Side-chain choices for an antibody Fv against CheY

This site posed a mixed chemical problem: exposed hydrophobic side chains lay among arginines, lysines and acidic loop residues, so a binder had to cover nonpolar surface without stranding charges away from water. The target was a protein annotated as chemotaxis protein CheY from Enterobacterales, possibly a single domain of it. All structures were computed, and every effect on binding is a prediction drawn from them, not a measurement.

Target sequence: MEVTVGEEVISPVLTTTEFKLLTWLMRYPRKVCSREELLNACLPEGDTLDRTVDSHMSKLRKKLELAGLYGVPESIRGMGYRLGEKK

Starting Fv: VH: QVQLVQSGAEVKKPGSSVKVSCKASGGSFSYNEYSWVRQAPGQGLEYLGWIWPLDDTTKYNEKFKGRVTITADKSTSTAYMELSSLRSEDTAVYYCARGSFSIRLLLFLFDYWGQGTMVTVSS VL: DVVMTQSPLSLPVTLGQPASISCRSSQSLEDYNGDSNLYWFQQRPGQSPRRLIYKVSNRSSGVPDRFSGSGSGTDFTLKISRVEAEDVGVYYCMQLPDALQTFGQGTKLEIK

This is the structural model for those sequences.
Amino acid sequence: MEVTVGEEVISPVLTTTEFKLLTWLMRYPRKVCSREELLNACLPEGDTLDRTVDSHMSKLRKKLELAGLYGVPESIRGMGYRLGEKK
Amino acid sequence: QVQLVQSGAEVKKPGSSVKVSCKASGGSFSYNEYSWVRQAPGQGLEYLGWIWPLDDTTKYNEKFKGRVTITADKSTSTAYMELSSLRSEDTAVYYCARGSFSIRLLLFLFDYWGQGTMVTVSS
Amino acid sequence: DVVMTQSPLSLPVTLGQPASISCRSSQSLEDYNGDSNLYWFQQRPGQSPRRLIYKVSNRSSGVPDRFSGSGSGTDFTLKISRVEAEDVGVYYCMQLPDALQTFGQGTKLEIK
């Protein structure tokens, strides 16, 4: 069974920022993306704190766990985030 | 039912520009990625770039740096590719393709393609 | 930049016989999960490309089971167990990573 955006309901529903963060990591699946890169690419203009990226990533990870996807996204201490290992 | 319908064939002179449209129907336009690929006569597929209409993020093949512009109009569910400073070597069929992403599979699926638009560049 | 190299570029096959197409990447396509985002597309004469296989070995809906994909790292293979007349066309491998797709040169499958 495949969960897609558009005609299918994503459960639980991702915010626009969570969606951007996930799809960014999916576009660069062989890379650890820095918090600065993720802030600039995915978060609303005006957000400047690295902790804001962490907050969105924590919420995203919890929502994916509720949907049965564990280990996504993966935090890499001192470096940022990568897509991680789906289980 | 997802469909991608492209604008009609064009004949252009060297040095001019062409803008090809790709109208999407079915599904959400904003949340899908739209890619442009071309194929010169008797040649393989060559990637030009993509756009994500949600926030207009784009990425371009460096080979076309400065000559290709990809845009989207959410109000008409239409993606556009414009190629400027045309040369005879730009004669090709230009395709759009939709990249749906799958959260479960953690990948983009390139499952729908437009019918192609022939662009002929001749003096 | 990742370069995708296919061989052979021309593949004449007798109806009913197997066919094998190789795709080699200049860099490993493996992600941190050991998965590779490697696709195969088919383009029949006069038609748009269609996706046959995603993520190395997964067939798209409606693709006959005579098509199979395999491989890892830098080496990937598309196999057709018994070639049919409708299989005539050009086959392309494509990699997804780094947000800019690249295609192999294509393999033209013909019935001899």

Numbering runs sequentially along each chain, with no antibody scheme. Binder residues carry VH or VL, and residues without a chain label belong to the target. Each trial was made on, and compared with, the best variant so far, called the working design.

Trial 1 combined VH Ser28His, VL Leu29Tyr and VL Pro97Trp. The serine had grazed target Gly6, the leucine had grazed Arg30, and the CDR-L3 proline had rested on Pro29. The set was predicted to be neutral and was not kept. The tyrosine packed against Arg30, but neither histidine nor tryptophan found a steady partner, and VL Asp98 lost its salt bridge to Arg30. Gains and losses may have cancelled.

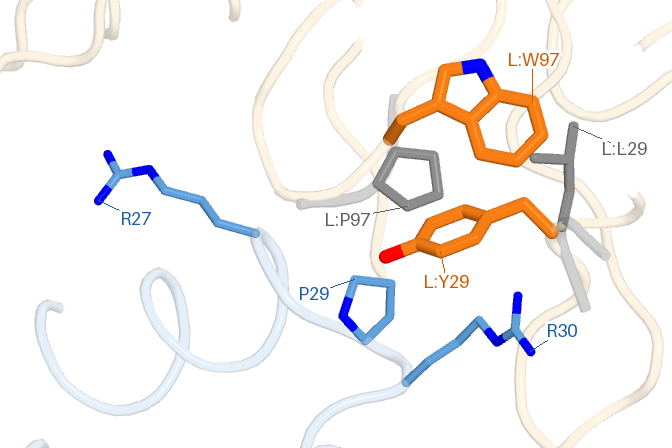
VL Pro97Trp and VL Leu29Tyr, with old side chains gray, new ones orange, and target Arg27, Pro29 and Arg30 blue. The close-ups each come from a single predicted structure, whose polar contacts are dashed; a bond that most other predictions lack is treated as absent in the text.

Trial 2 paired VH Phe101Tyr with VL Asp31Gly. The CDR-H3 phenylalanine had covered target Val5, Phe19, Thr23 and Met26, while the CDR-L1 aspartate had leaned on Pro29. The modelled interface held level, so the working design stayed. The tyrosine retained only Met26, and the glycine merely brushed Arg30. A new salt bridge from VL Arg51 to target Glu2 may have offset the thinner packing.

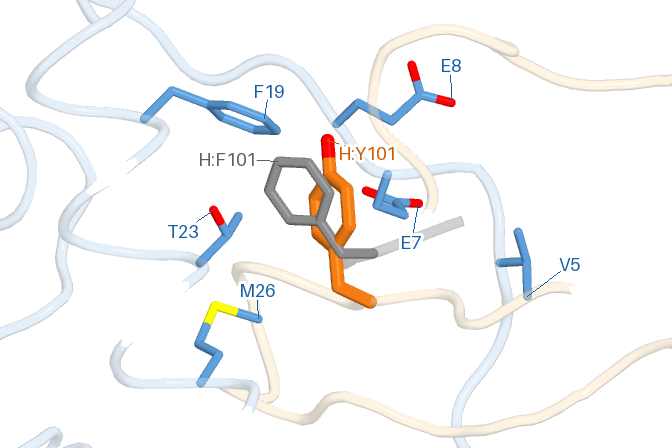
VH Phe101Tyr with target Val5, Phe19, Thr23 and Met26.

Trial 3 was VH Phe108Met alone, replacing a CDR-H3 ring that lay against target Met26 and Arg27. It was predicted to be beneficial and entered the working design. The methionine hardly reached Arg27, while VH Phe101 picked up Arg27 and let go of Phe19. Direct contacts did not explain the gain; perhaps a flexible side chain let the loop settle more comfortably.

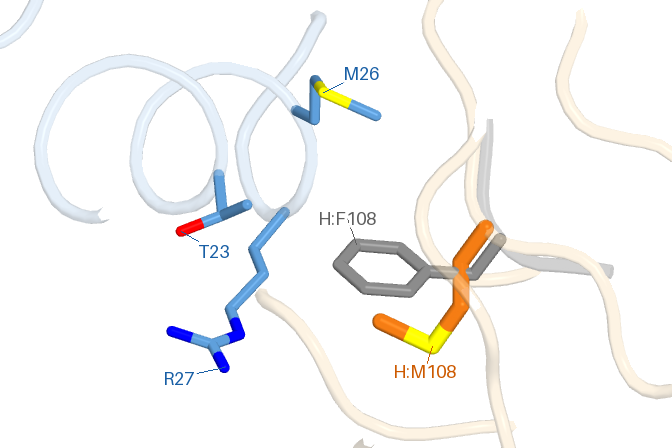
VH Phe108Met beside target Thr23, Met26 and Arg27.

Trial 4 introduced VH Ile103His and VL Asp98Val. The CDR-H3 isoleucine had nestled against target Val5 and Leu22, and the CDR-L3 aspartate against Tyr28. The modelled interface deteriorated sharply, and both mutations were dropped. The Fv could not be placed reliably enough to read new contacts. Burying a polar imidazole among aliphatic groups was one plausible cost, and removing an acid near the target's arginines was another.

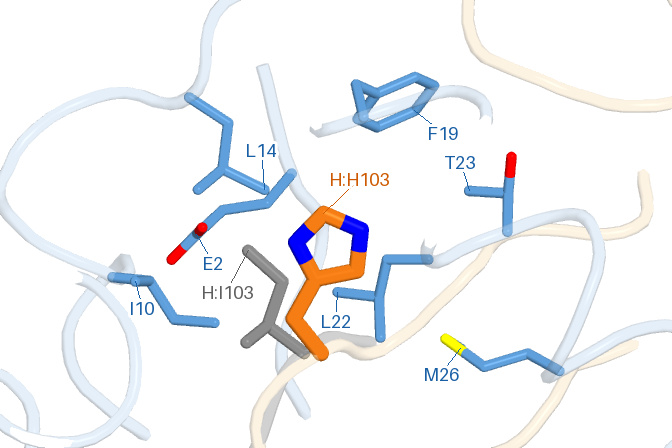
VH Ile103His with target Ile10, Leu14, Phe19, Leu22 and Met26.

Trial 5 made VH Trp50Met, VH Leu107Lys and VL Asn33Asp. The tryptophan had packed against target Arg27, the leucine had skimmed Met26, and the asparagine had touched Glu85 while hydrogen bonding to the Gly84 backbone. The combination was predicted to be neutral and was set aside. The replacements made only glancing contacts, and VL Ala99 lost its hold on Arg27 and Tyr28. A new hydrogen bond from VH Lys59 to Tyr28 possibly compensated.

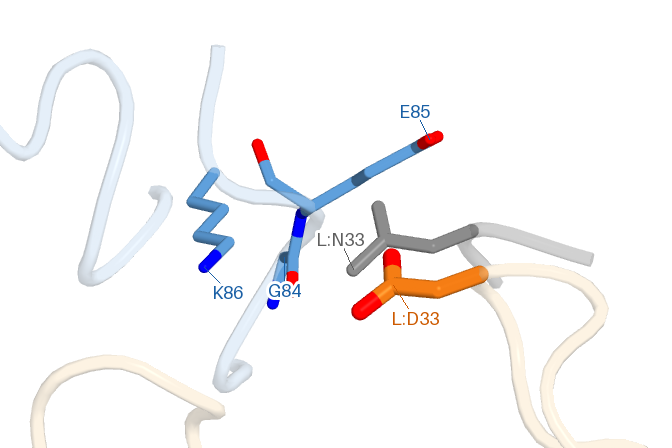
VL Asn33Asp near target Gly84, Glu85 and Lys86.

Trial 6 joined VH Tyr31Val to VL Ala99Glu. The CDR-H1 tyrosine had sat on target Phe19; the CDR-L3 alanine had touched Arg27 and Tyr28, sharing a main-chain hydrogen bond with Arg27. The modelled interface was no better or worse, and neither mutation was retained. Valine still reached Phe19 and glutamate still reached Tyr28, which may have been enough.

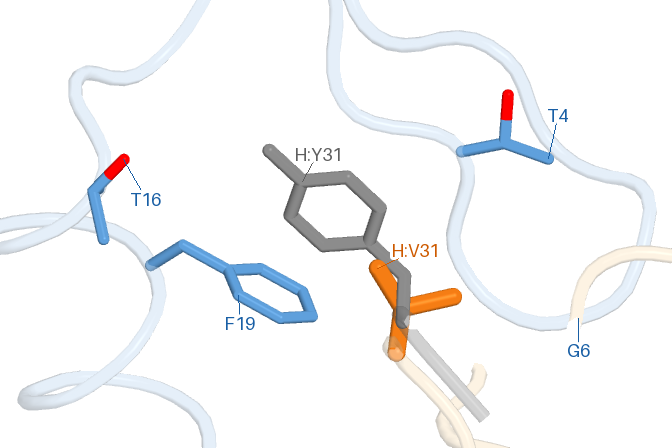
VH Tyr31Val with target Gly6, Thr16 and Phe19.

Trial 7 tested VL Ala99Gly, removing the methyl group next to target Arg27 and Tyr28. This was predicted to be neutral, so the alanine stayed. Glycine made only faint contact with either residue, suggesting that the alanine's interactions had contributed little on balance.

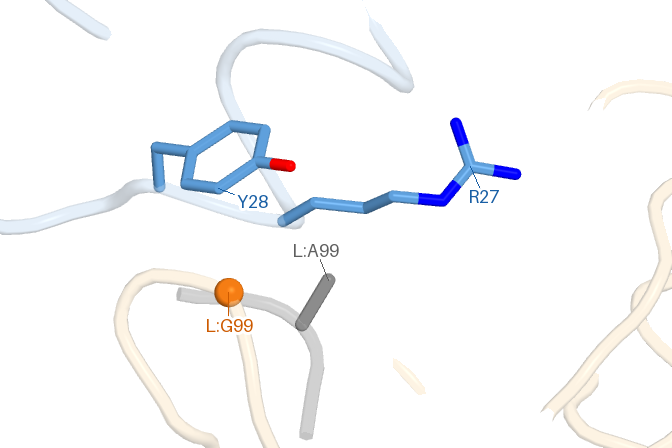
VL Ala99Gly beside target Arg27 and Tyr28.

Trial 8 combined VH Trp52Phe, VL Ala99Gly and VL Gln101Tyr. The CDR-H2 tryptophan had spanned target Phe19, Lys20 and Arg27, the alanine had met Arg27 and Tyr28, and the glutamine had lacked a lasting contact. The modelled interface improved, and all three were carried forward. The smaller ring kept Phe19 and Arg27, the glycine kept the main-chain bond to Arg27, and the tyrosine stayed off the target. Since glycine alone had been neutral, the gain probably required at least one of the other mutations, though no new contact accounted for it.

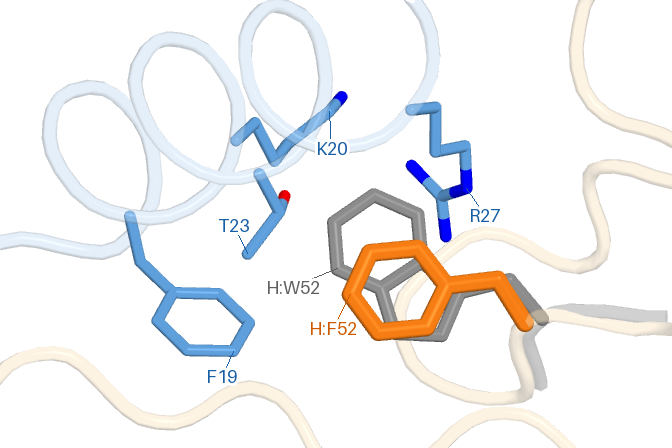
VH Trp52Phe with target Phe19, Lys20, Thr23 and Arg27.

Trial 9 made VH Asp55Thr, VH Asp111Ser and VL Gly99Leu. VH Asp55 had formed a salt bridge with target Lys20, VH Asp111 had just reached Thr4, and the glycine had bonded to the Arg27 backbone. The set was predicted to be strongly deleterious and was discarded. No dependable binding geometry emerged. Removing negative charge opposite a partly basic surface could have mattered, as could crowding by the leucine.

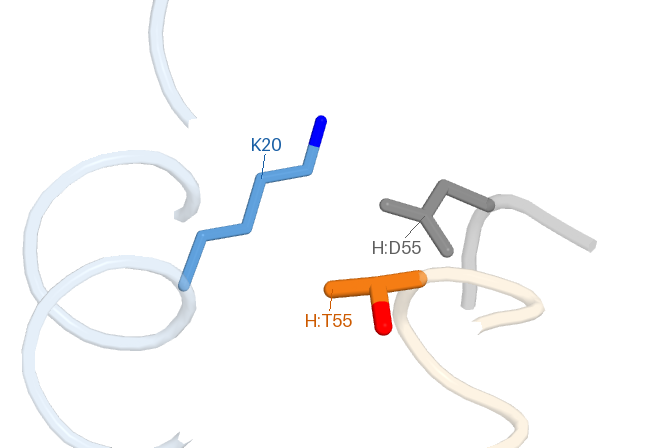
VH Asp55Thr with target Lys20.

Trial 10 was VL Leu96Gln, at a CDR-L3 position loosely bordering target Met26, Arg27 and Arg30. Its predicted effect was neutral, and the leucine remained. Glutamine packed against Arg27 and hydrogen bonded to its backbone, but VH Leu54 slipped off Phe19 and VH Phe101 off Arg27. The new bond may only have repaid those losses and the cost of taking an amide out of water.

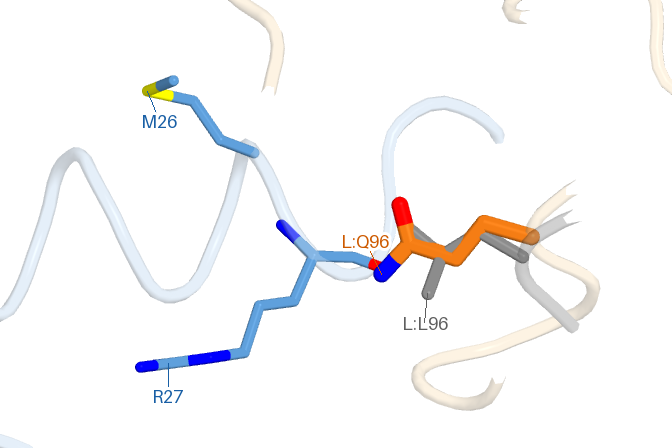
VL Leu96Gln beside target Met26 and Arg27.

Trial 11 paired VH Ile103Trp with VL Gly99Ile, altering the residue on target Val5 and Leu22 and the one bonded to the Arg27 backbone. The modelled interface deteriorated, and the pair was rejected. Tryptophan spread across Val3, Val5, Ile10, Ala67 and Leu69 but left Leu22, while VL Ile99 lost the backbone bond. Broader hydrophobic coverage was thus no guarantee of improvement. Either the indole fitted less well or the branched isoleucine disturbed CDR-L3, or conceivably both.

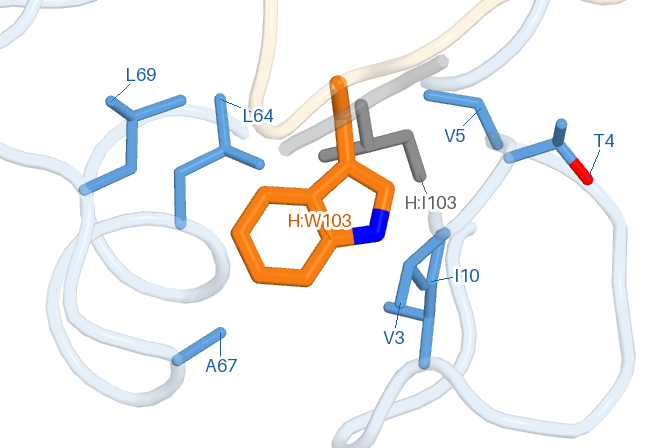
VH Ile103Trp among target Val3, Val5, Ile10, Ala67 and Leu69.

Trial 12 brought in VL Ser61Leu and VL Gly99Phe. The CDR-L2 serine had made no regular target contact, whereas the glycine had held its main-chain bond to Arg27. The pair was predicted to be deleterious and was not adopted. Phenylalanine lay against Arg27 and Tyr28 without that bond, and VL Asn33 lost its bond to Gly84. As the leucine remained clear of the target, the bulky ring was the likelier cause.

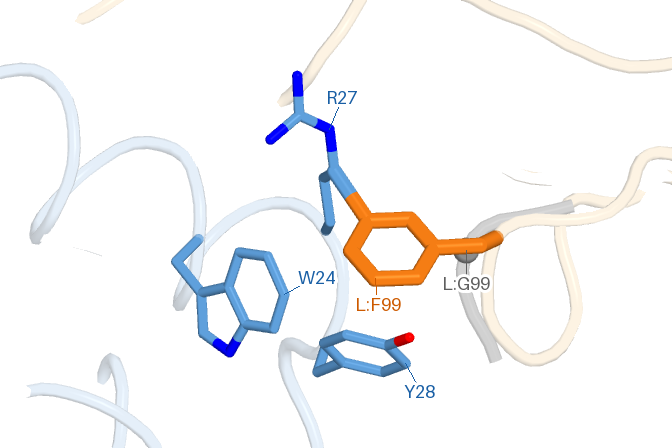
VL Gly99Phe with target Trp24, Arg27 and Tyr28.

Trial 13 tested VH Gly26Thr in CDR-H1, where glycine had grazed target Glu7. The modelled interface was essentially unchanged, and the glycine stayed. Threonine found no stable partner, as might be expected at the rim of the site.

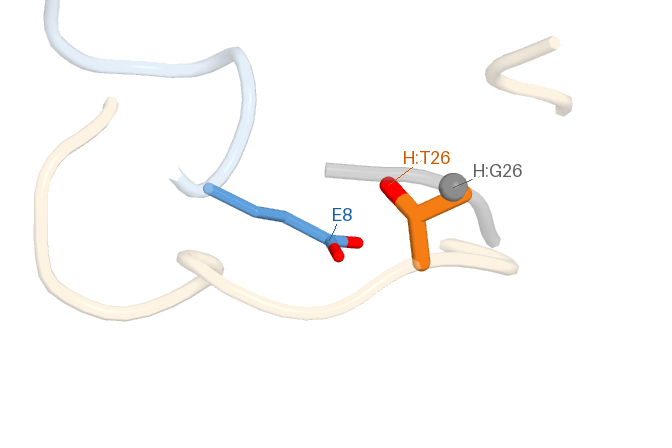
VH Gly26Thr with target Glu8.

Trial 14 combined VH Phe101Asn, VH Ile103Leu and VL Ser28Tyr. The phenylalanine had contacted target Val5, Thr23, Met26 and Arg27, with a main-chain bond to Val5. The isoleucine had touched Val5 and Leu22, and the serine's backbone had hydrogen bonded to Arg30. The predicted effect was severely deleterious, and nothing was kept. The complex had no well-defined arrangement. Exchanging a central aromatic ring for a small polar amide seemed the most likely cause, although that mutation was not isolated.

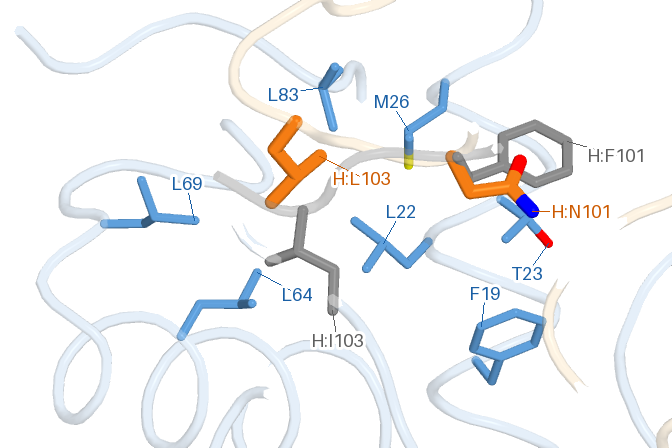
VH Ile103Leu and VH Phe101Asn with target Phe19, Leu22, Thr23 and Met26.

Trial 15 made VH Thr57Lys and VL Pro97His. The CDR-H2 threonine had no settled partner, and the proline by then only skimmed target Arg30. The modelled interface improved, and both joined the working design. Lysine lay along Trp24 and Ala41 and hydrogen bonded to the Ala41 backbone, while histidine both packed against and hydrogen bonded to Arg30. Each side chain offered nonpolar surface along with a polar group, and together they apparently outweighed the loss of the salt bridge between VH Asp55 and Lys20.

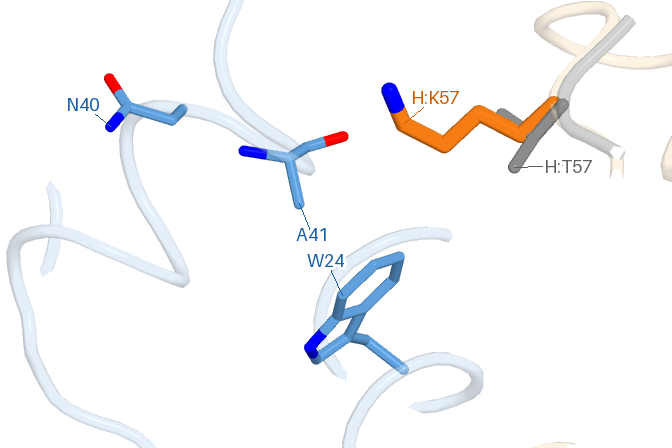
VH Thr57Lys with target Trp24, Asn40 and Ala41.

Trial 16 was VH Tyr31Met, replacing a ring that rested on target Ile10 and Phe19. It was predicted to be neutral and was left out. Methionine kept only Phe19, VH Phe101 lost that same residue, and VH Asp55 regained its salt bridge. As with valine earlier, modest hydrophobic contact with Phe19 seemed sufficient here.

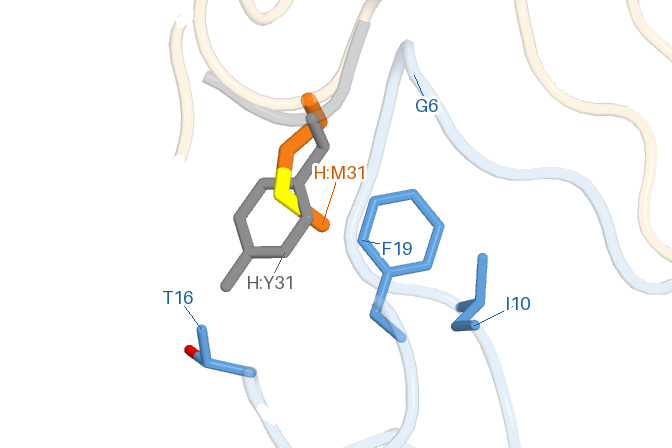
VH Tyr31Met near target Gly6, Ile10, Thr16 and Phe19.

Trial 17 introduced VH Gly27His, VH Ser100His and VL Asp98Leu. The old residues had made only light contacts: glycine with target Glu7, serine with Gly6, and aspartate with Arg27 and Tyr28. The modelled interface deteriorated greatly, so the working design stood. Neither histidine engaged the target, and leucine only brushed Tyr28. Despite some gains elsewhere, VH Lys59 lost Tyr28, VH Ile103 lost Val3 and VH Leu106 lost Leu69. The replaced residues may have helped position the loops.

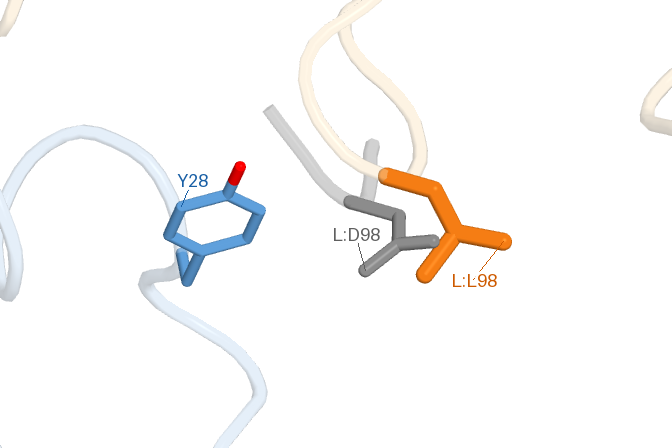
VL Asp98Leu beside target Tyr28.

Trial 18 combined VH Arg98Glu, VL His97Tyr and VL Asp98Thr. The arginine had grazed target Gly6 and Glu7, the histidine had packed and hydrogen bonded with Arg30, and the aspartate had bordered Arg27 and Tyr28. The set was predicted to be deleterious and was dropped. Tyrosine kept the packing without the bond, threonine stayed marginal, and glutamate had no steady contact. The missing bond may have contributed, as may placing an acid near Glu7 and removing one near Arg27.

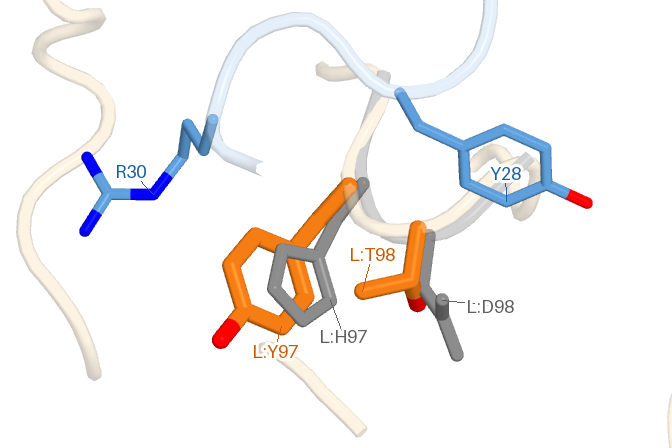
VL His97Tyr and VL Asp98Thr with target Tyr28 and Arg30.

The best variant overall was the working design from trial 15, predicted to be far better than the start. It carried VH Trp52Phe, VH Thr57Lys, VH Phe108Met, VL Pro97His, VL Ala99Gly and VL Gln101Tyr.

Final Fv: VH: QVQLVQSGAEVKKPGSSVKVSCKASGGSFSYNEYSWVRQAPGQGLEYLGWIFPLDDKTKYNEKFKGRVTITADKSTSTAYMELSSLRSEDTAVYYCARGSFSIRLLLMLFDYWGQGTMVTVSS VL: DVVMTQSPLSLPVTLGQPASISCRSSQSLEDYNGDSNLYWFQQRPGQSPRRLIYKVSNRSSGVPDRFSGSGSGTDFTLKISRVEAEDVGVYYCMQLHDGLYTFGQGTKLEIK

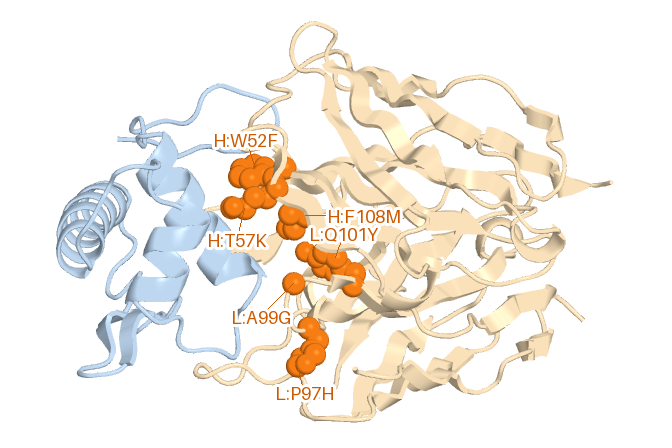
The final complex, with the target pale blue, the binder pale orange, and side chains that differ from the start as orange spheres.

For this target, the predictions favored a hydrophobic CDR-H3: an aromatic ring at VH 101 over Phe19, Thr23 and Met26, isoleucine at VH 103 against Val3, Val5 and Leu22, and methionine in preference to phenylalanine at VH 108. VH Leu106 covered Leu69, Val72 and Leu83, and VH Glu33 formed a salt bridge with Arg27, although neither was varied. VH Phe52 linked Phe19 to Arg27, while VH 31 accepted several hydrophobic shapes.

Around that core, they favored side chains able both to pack and to hydrogen bond, namely lysine at VH 57 by Trp24 and Ala41 together with histidine at VL 97 on Arg30. Glycine or alanine at VL 99 allowed the main-chain bond to Arg27, and glutamate was tolerated there.

The predictions disfavored every variant with a bulky hydrophobic residue at VL 99, a replacement for VH Ile103 or an uncharged substitute for VL Asp98, as well as the one lacking a ring at VH 101. Those warnings all came from combined mutations, so they mark positions to treat cautiously without assigning blame to any single change.